# Minibinder design against 6,7-dimethyl-8-ribityllumazine synthase

The target was 6,7-dimethyl-8-ribityllumazine synthase from Chloroflexota.

Target sequence: MAEKINLDKFFEKKFLDGSTLRIGIVVSIFNHEITSQMYNVAYNELIKNGVDEKKIKKVNVPGAFELPIMCKKMAETKKFDSIIAIGVVIKGETDHYEFVATNATKGISNTSLITGVPIIFGILTTNNYEQARDRIIDSEYYAKTAIIVPNTINYL

Starting binder: SWDDLTEEEIKEVIRKQIREIYEEFKKEGKSWSLFINYLQVLYVGKLKAYGISAQVLVEFVEELQ

Here is the predicted structure of the unmutated complex.
Amino acid sequence: MAEKINLDKFFEKKFLDGSTLRIGIVVSIFNHEITSQMYNVAYNELIKNGVDEKKIKKVNVPGAFELPIMCKKMAETKKFDSIIAIGVVIKGETDHYEFVATNATKGISNTSLITGVPIIFGILTTNNYEQARDRIIDSEYYAKTAIIVPNTINYL
Amino acid sequence: SWDDLTEEEIKEVIRKQIREIYEEFKKEGKSWSLFINYLQVLYVGKLKAYGISAQVLVEFVEELQ
């Protein structure tokens, strides 16, 4: 039987010092009630781990479909050590659910490969609003990932 | 340790691990984004240290779908 994954243990403090990092956060306005809370949770977690608030840049985009191009533009500036993409796509809320979710995932992955700047996935693709709301707290892990991954790369 | 493995052997280890992690995340109801970020934390730095393109992660994740 597979061992249960403990996210809190997995994100131990090794490489979790954000004091030197420049972090971008791209936030989808669509479903803003949820995405704004995700932003606040991620932002507060970055601060808790030493990221200078003056080194955090928030950029808004209309929806999850625009996340890849904005992340690409920000990564290409070379002014960021990592970028968090925040979005919410609820099944049945948009006629384009699968298209938007798939496009955002592939676009963000390709951007990270091309630019070498880690893009952290903070995109919720859920069946309903309750599921999305329940996962707002997961934004703490997006923030931790945004610190750990660039530090791991830079440590090498 | 990957030190005694060929690149192809490393890729096979990663492919199997990604499948197992994916199934555990699904079983526990954890999100796709958490899964992807977990893989980034687990592999991106080590792949770079071994000179292996992180594109293998994208490819192996696509195989799950």

All structures and binding changes here were computed by a structure prediction model, not measured.

1. A54N and V58I altered the binder's third helix, where both old residues grazed target Leu113 and Val58 also brushed Ser109. The mutant was predicted to bind better and became the current lead. Asn54 remained peripheral, while Ile58 sat firmly against both target residues, its extra carbon perhaps closing a gap.

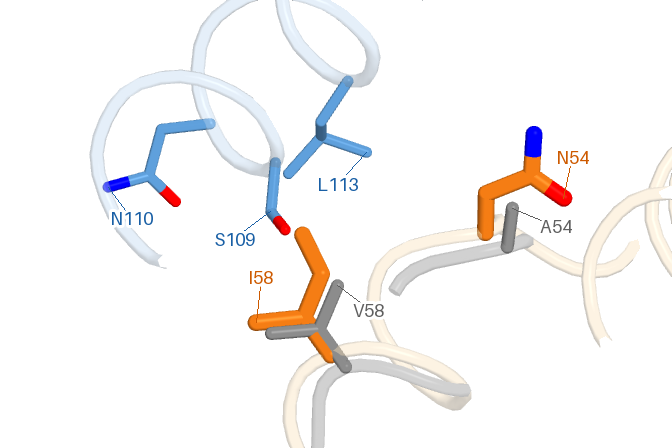
V58I and A54N near target Ser109 and Leu113, with old side chains gray, new ones orange and target residues blue. Only one of the repeated predictions is pictured each time, with dashes for its possible hydrogen bonds; the text follows the consensus of the predictions, so the two can differ.

2. K30Y, S31E, L34M and A49D replaced residues touching, respectively, target Leu7, Arg135, the Asp138/Tyr141/Tyr142 patch and Leu156. In the model, this mutant behaved as a severely compromised binder. It could not be placed reliably, leaving the cause unclear, though a charged Asp49 may have suited the nonpolar leucine poorly.

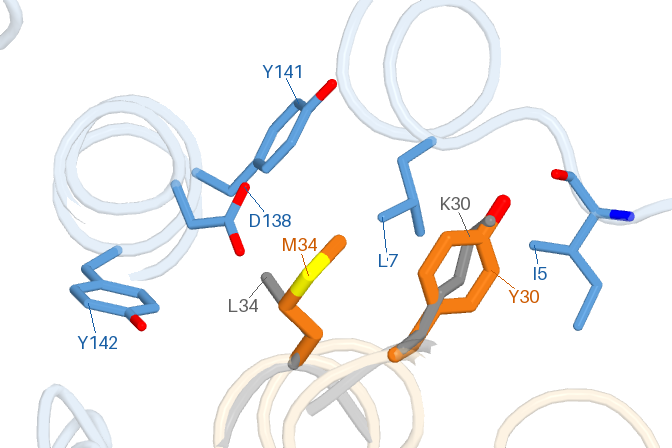
L34M and K30Y laid onto the earlier pose, near target Leu7, Asp138, Tyr141 and Tyr142.

3. N37F and A49V came next. In the binder's second helix, Asn37 hydrogen-bonded to the backbone of target Phe121 and touched Thr145; Ala49 met Leu156. The prediction marked this as probably a far worse binder. No dependable pose emerged, but phenylalanine's side chain cannot make that hydrogen bond, a plausible cause.

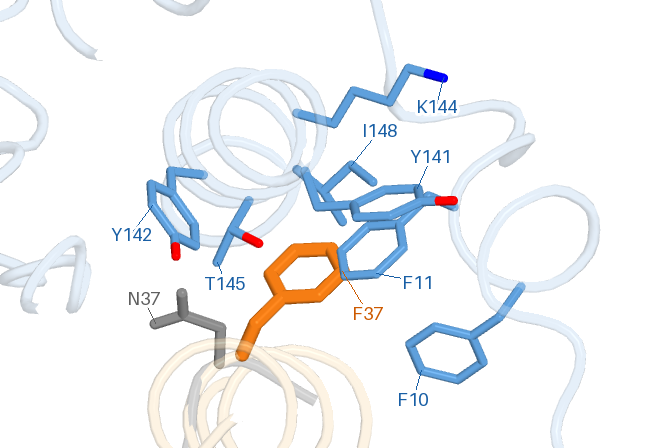
N37F laid onto the earlier pose, near target Tyr141, Tyr142 and Thr145.

4. G29M and S33A changed two hydrogen-bonding residues: loop Gly29 bound target Arg135 through its backbone, and Ser33 bound the Ile123 backbone beside Phe121 and Tyr142. With both applied, contact with the target was expected to weaken sharply. The pose was uncertain; losing either glycine's flexibility or serine's hydroxyl could have been responsible.

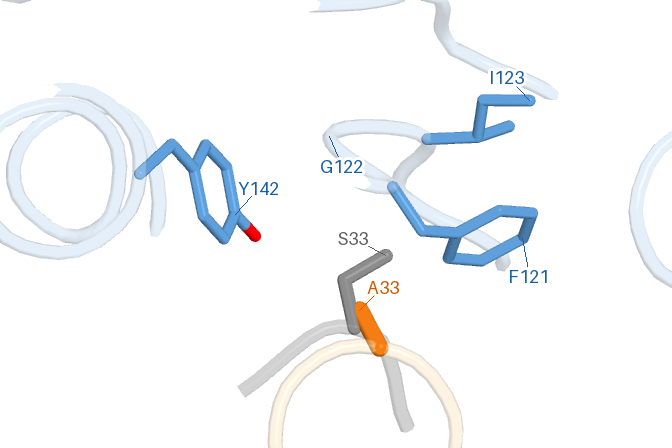
S33A beside target Phe121, Ile123 and Tyr142.

5. W32Y, N37M, L42M and K48L replaced residues contacting, in order, target Thr105, Phe121 and Thr145, Phe10, and Ile153. The replacements greatly reduced predicted affinity. No trustworthy complex resulted, so the cause stayed open, although the Asn37 amide had again been removed.

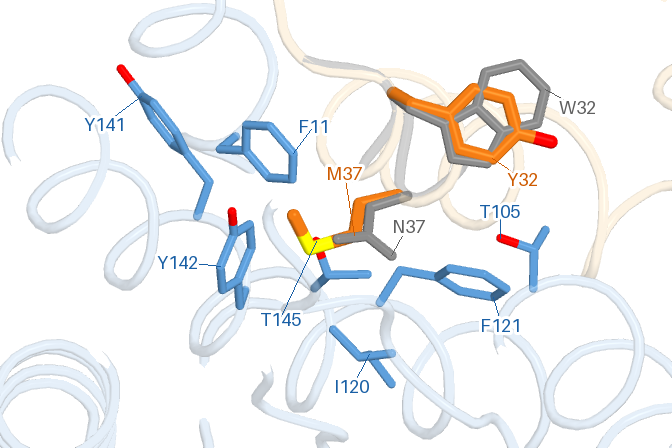
N37M and W32Y laid onto the earlier pose, near target Thr105, Phe121 and Thr145.

6. E24P and L34F changed first-helix Glu24, which rested on target Ile5, and Leu34, which lay against Asp138, Tyr141 and Tyr142. According to the prediction, the mutant bound far worse than the current lead. Phe34 traded Tyr142 for target Leu7, which binder Phe25 and Lys30 lost, and Pro24 only skimmed Ile5. Proline may have distorted the helix, or the ring may have crowded its neighbors.

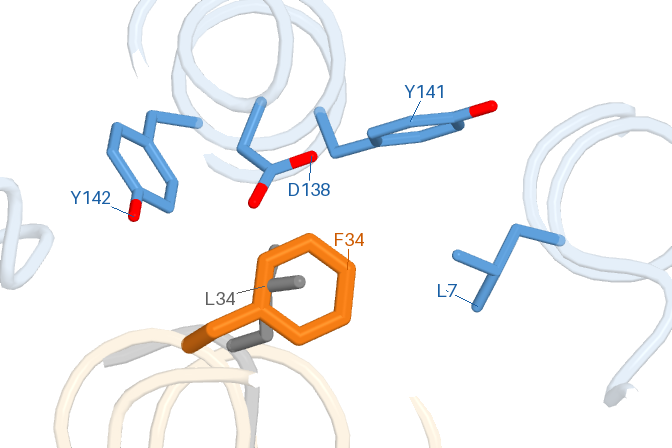
L34F among target Leu7, Asp138, Tyr141 and Tyr142.

7. E28Q and V44A replaced Glu28, beside target Lys4, and Val44, against Val149 and Ile153. The mutant behaved as an improved binder in the model and became the current lead. Gln28 hydrogen-bonded to the target's Ile5 backbone, Ala44 met Val149 and Thr152, and binder Asn37 gained a bond to Thr145. The new amide may have helped, or the smaller alanine may have let the second helix settle.

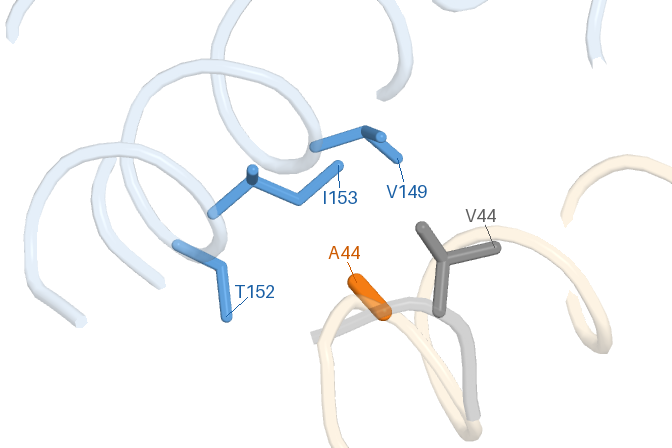
V44A facing target Val149, Thr152 and Ile153.

8. S33N and E62D altered the serine bonded to the target's Ile123 backbone and a glutamate salt-bridged to target Lys106. This was probably a much poorer binder, by the prediction. Asn33 kept the backbone bond and added one to Tyr142, but the shorter Asp62 lost its partner, and the bonds from binder Gly29 to Arg135 and Asn37 to Thr145 disappeared. Those losses may have outweighed the gain.

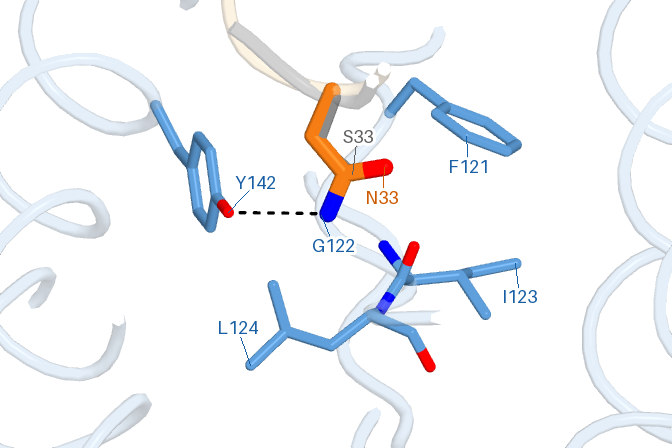
S33N near target Phe121, Ile123 and Tyr142.

9. S31Q, N37T, V41Y and L42V were combined. Ser31 touched target Arg135, Asn37 bonded to Phe121 and Thr145, Val41 nestled among Phe10, Phe11, Thr145 and Ile148, and Leu42 met Phe10. Modelled binding fell steeply once these were applied. No credible pose was found; threonine may have been too short for asparagine's bonds, or tyrosine too large for valine's pocket.

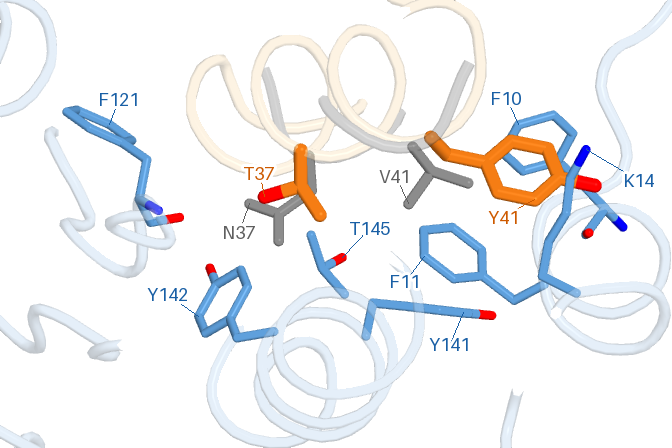
V41Y and N37T laid onto the earlier pose, near target Phe10, Phe11, Phe121 and Thr145.

10. Q40L and V41M replaced Gln40, hydrogen-bonded to the backbone of target Ile119, and the pocket-filling Val41. The pair badly compromised predicted affinity. The binder shifted, with Leu40 against target Ser112, Leu113, Gly116 and Pro118, and Met41 keeping only Phe10 of its old partners. Losing a polar anchor while lengthening a buried side chain may have unseated the helix.

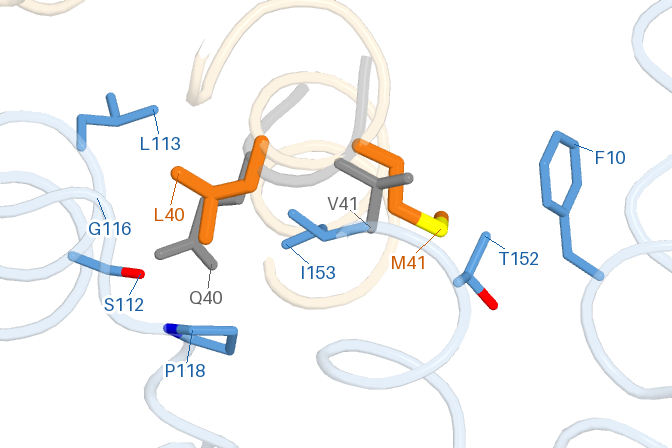
V41M and Q40L, with the old binder laid onto the new pose, near target Phe10, Leu113, Pro118 and Ile153.

11. I21F and K30S changed Ile21, which scarcely reached target Ile5, and Lys30, which lay along Leu7. The prediction had this mutant binding far worse than the current lead. Its placement was unreliable, but serine may have left Leu7 uncovered, or phenylalanine may have disturbed the binder's fold.

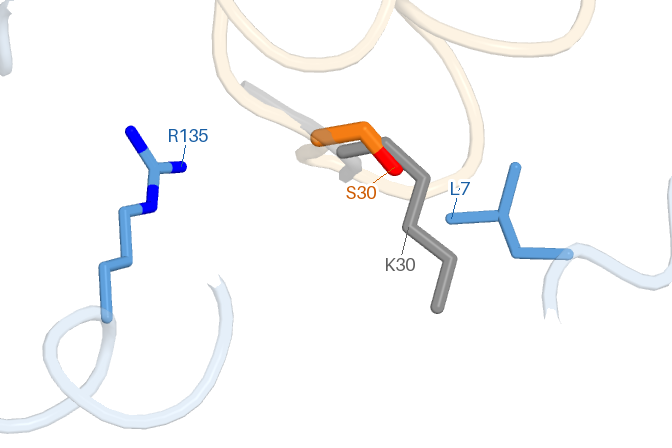
K30S laid onto the earlier pose, near target Leu7 and Arg135.

12. E24V, W32F, I36V and Q55E replaced residues touching target Ile5, Phe121 (both Trp32 and Ile36) and Leu113. The mutant was modelled as roughly equivalent to the current lead and was not carried forward. All four positions kept their partners, and Val24 added target Lys4, suggesting that these contacts tolerated some variation.

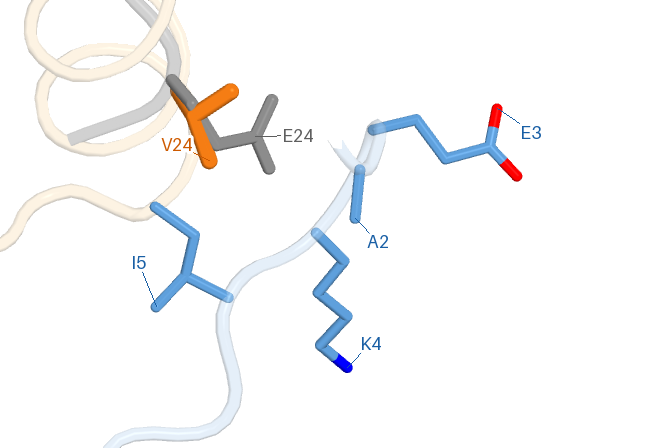
E24V beside target Lys4 and Ile5.

13. K30Y, S31T, K46H and L47R changed Lys30 on target Leu7, Ser31 on Arg135, and two residues lacking steady contacts. The prediction indicated a probably better binder, which became the current lead. Tyr30 kept Leu7 and hydrogen-bonded to the Ile5 backbone, Thr31 kept Arg135, and His46 and Arg47 brushed Leu156. Tyrosine's pairing of ring and hydroxyl plausibly helped, though it was not isolated; mutant 2 had also carried it, so that loss probably arose from the accompanying replacements.

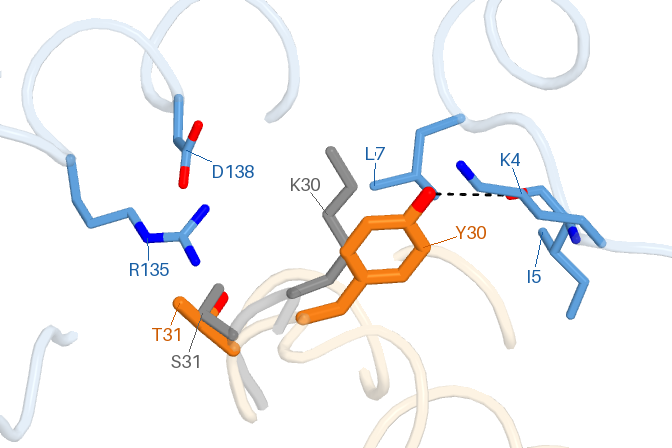
K30Y and S31T near target Ile5, Leu7 and Arg135.

14. S33G and V61A trimmed the serine bonded to target Ile123 and a valine lying against Thr102, Thr105 and Lys106. With these applied, the interface was expected to weaken greatly. Gly33 lost the bond and only grazed Phe121, Ala61 made no lasting contact, and binder Trp32 lost its hold on Phe121. Both truncations probably left gaps, and glycine may also have loosened the helix.

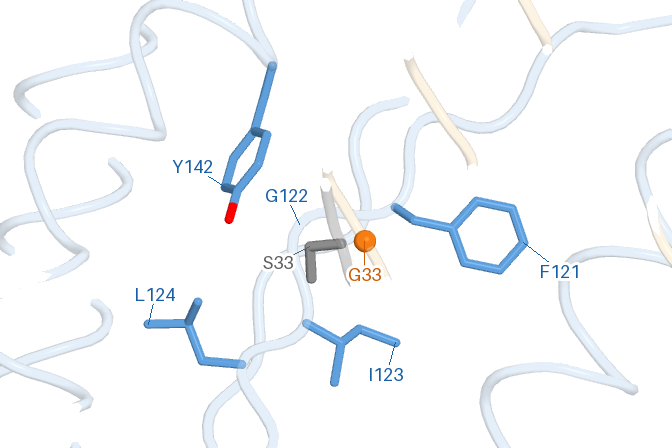
S33G near target Phe121, Ile123 and Tyr142.

15. L57N and Q65E replaced Leu57, against target Thr105, and the terminal Gln65, hydrogen-bonded to Thr102 and Lys106. Computed affinity dropped drastically. No reliable pose was available to explain why; asparagine removed a hydrophobic contact, and glutamate gave up a hydrogen-bond donor.

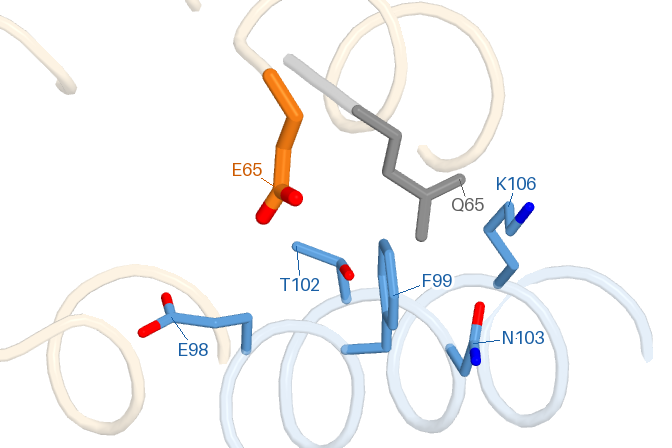
Q65E laid onto the earlier pose, near target Thr102 and Lys106.

16. Q28E, A44V, H46R and R47L restored three starting residues and put arginine at 46. Gln28 had touched target Lys4, Ala44 had met Val149 and Thr152, and the other two had skimmed Leu156. According to the prediction, the mutant bound worse than the current lead. Val44 returned to Ile153, positions 46 and 47 lost contact, and binder Tyr30 lost its bond to Ile5. This fitted the earlier gains without singling out a cause.

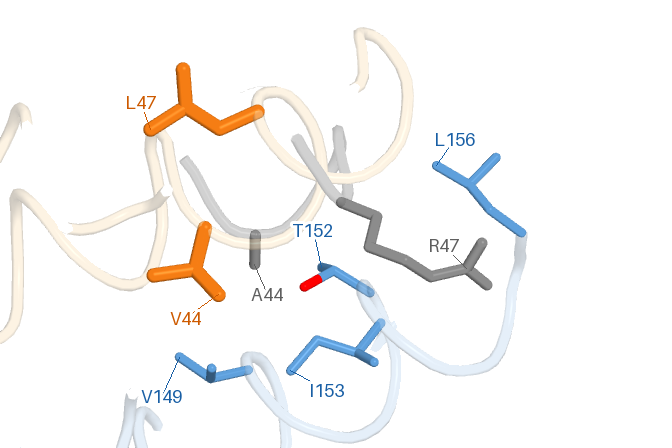
A44V and R47L near target Val149, Thr152, Ile153 and Leu156.

Mutant 13 was the best design, predicted to bind far better than the start through a confidently modelled interface. It carried E28Q, K30Y, S31T, V44A, K46H, L47R, A54N and V58I.

Final binder: SWDDLTEEEIKEVIRKQIREIYEEFKKQGYTWSLFINYLQVLYAGHRKAYGISNQVLIEFVEELQ

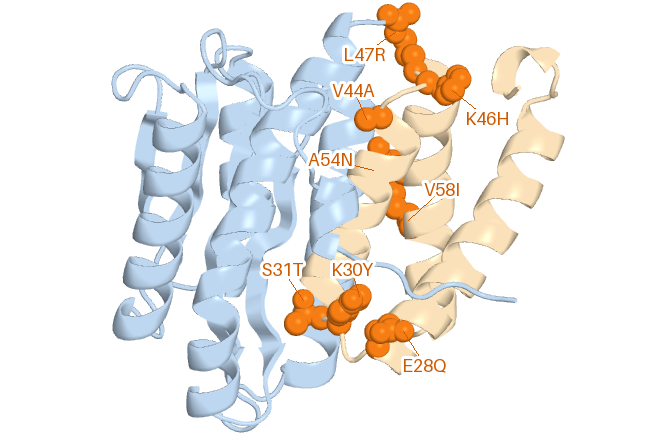
The final complex, with the target pale blue, the binder pale orange and side chains differing from the start as orange spheres.

The predictions favored a second helix whose polar side chains met the target's strand backbone: Ser33 to Ile123, Asn37 to Phe121 and Gln40 to Ile119. Around these, they favored compact nonpolar residues, with binder Leu34 near target Tyr141, Val41 against Phe10 and Phe11, and Ala44 against Val149 and Thr152. On one flank, the best design covered target Ile5 and Leu7 with Phe25, Tyr30 and Tyr38, while Gly29 bonded to Arg135. On the other, binder Leu57, Ile58 and Val61 lined the target helix from Thr102 to Asn110, with Gln65 bonding to Thr102 and Lys106.

Modest changes at binder positions 24, 32, 36 and 55 appeared tolerable. The predictions argued against replacing Ser33, Asn37 or Gln40, enlarging Val41, putting proline in the first helix, or shortening the third helix's contact residues. Since every mutant combined replacements, these preferences remain inferences.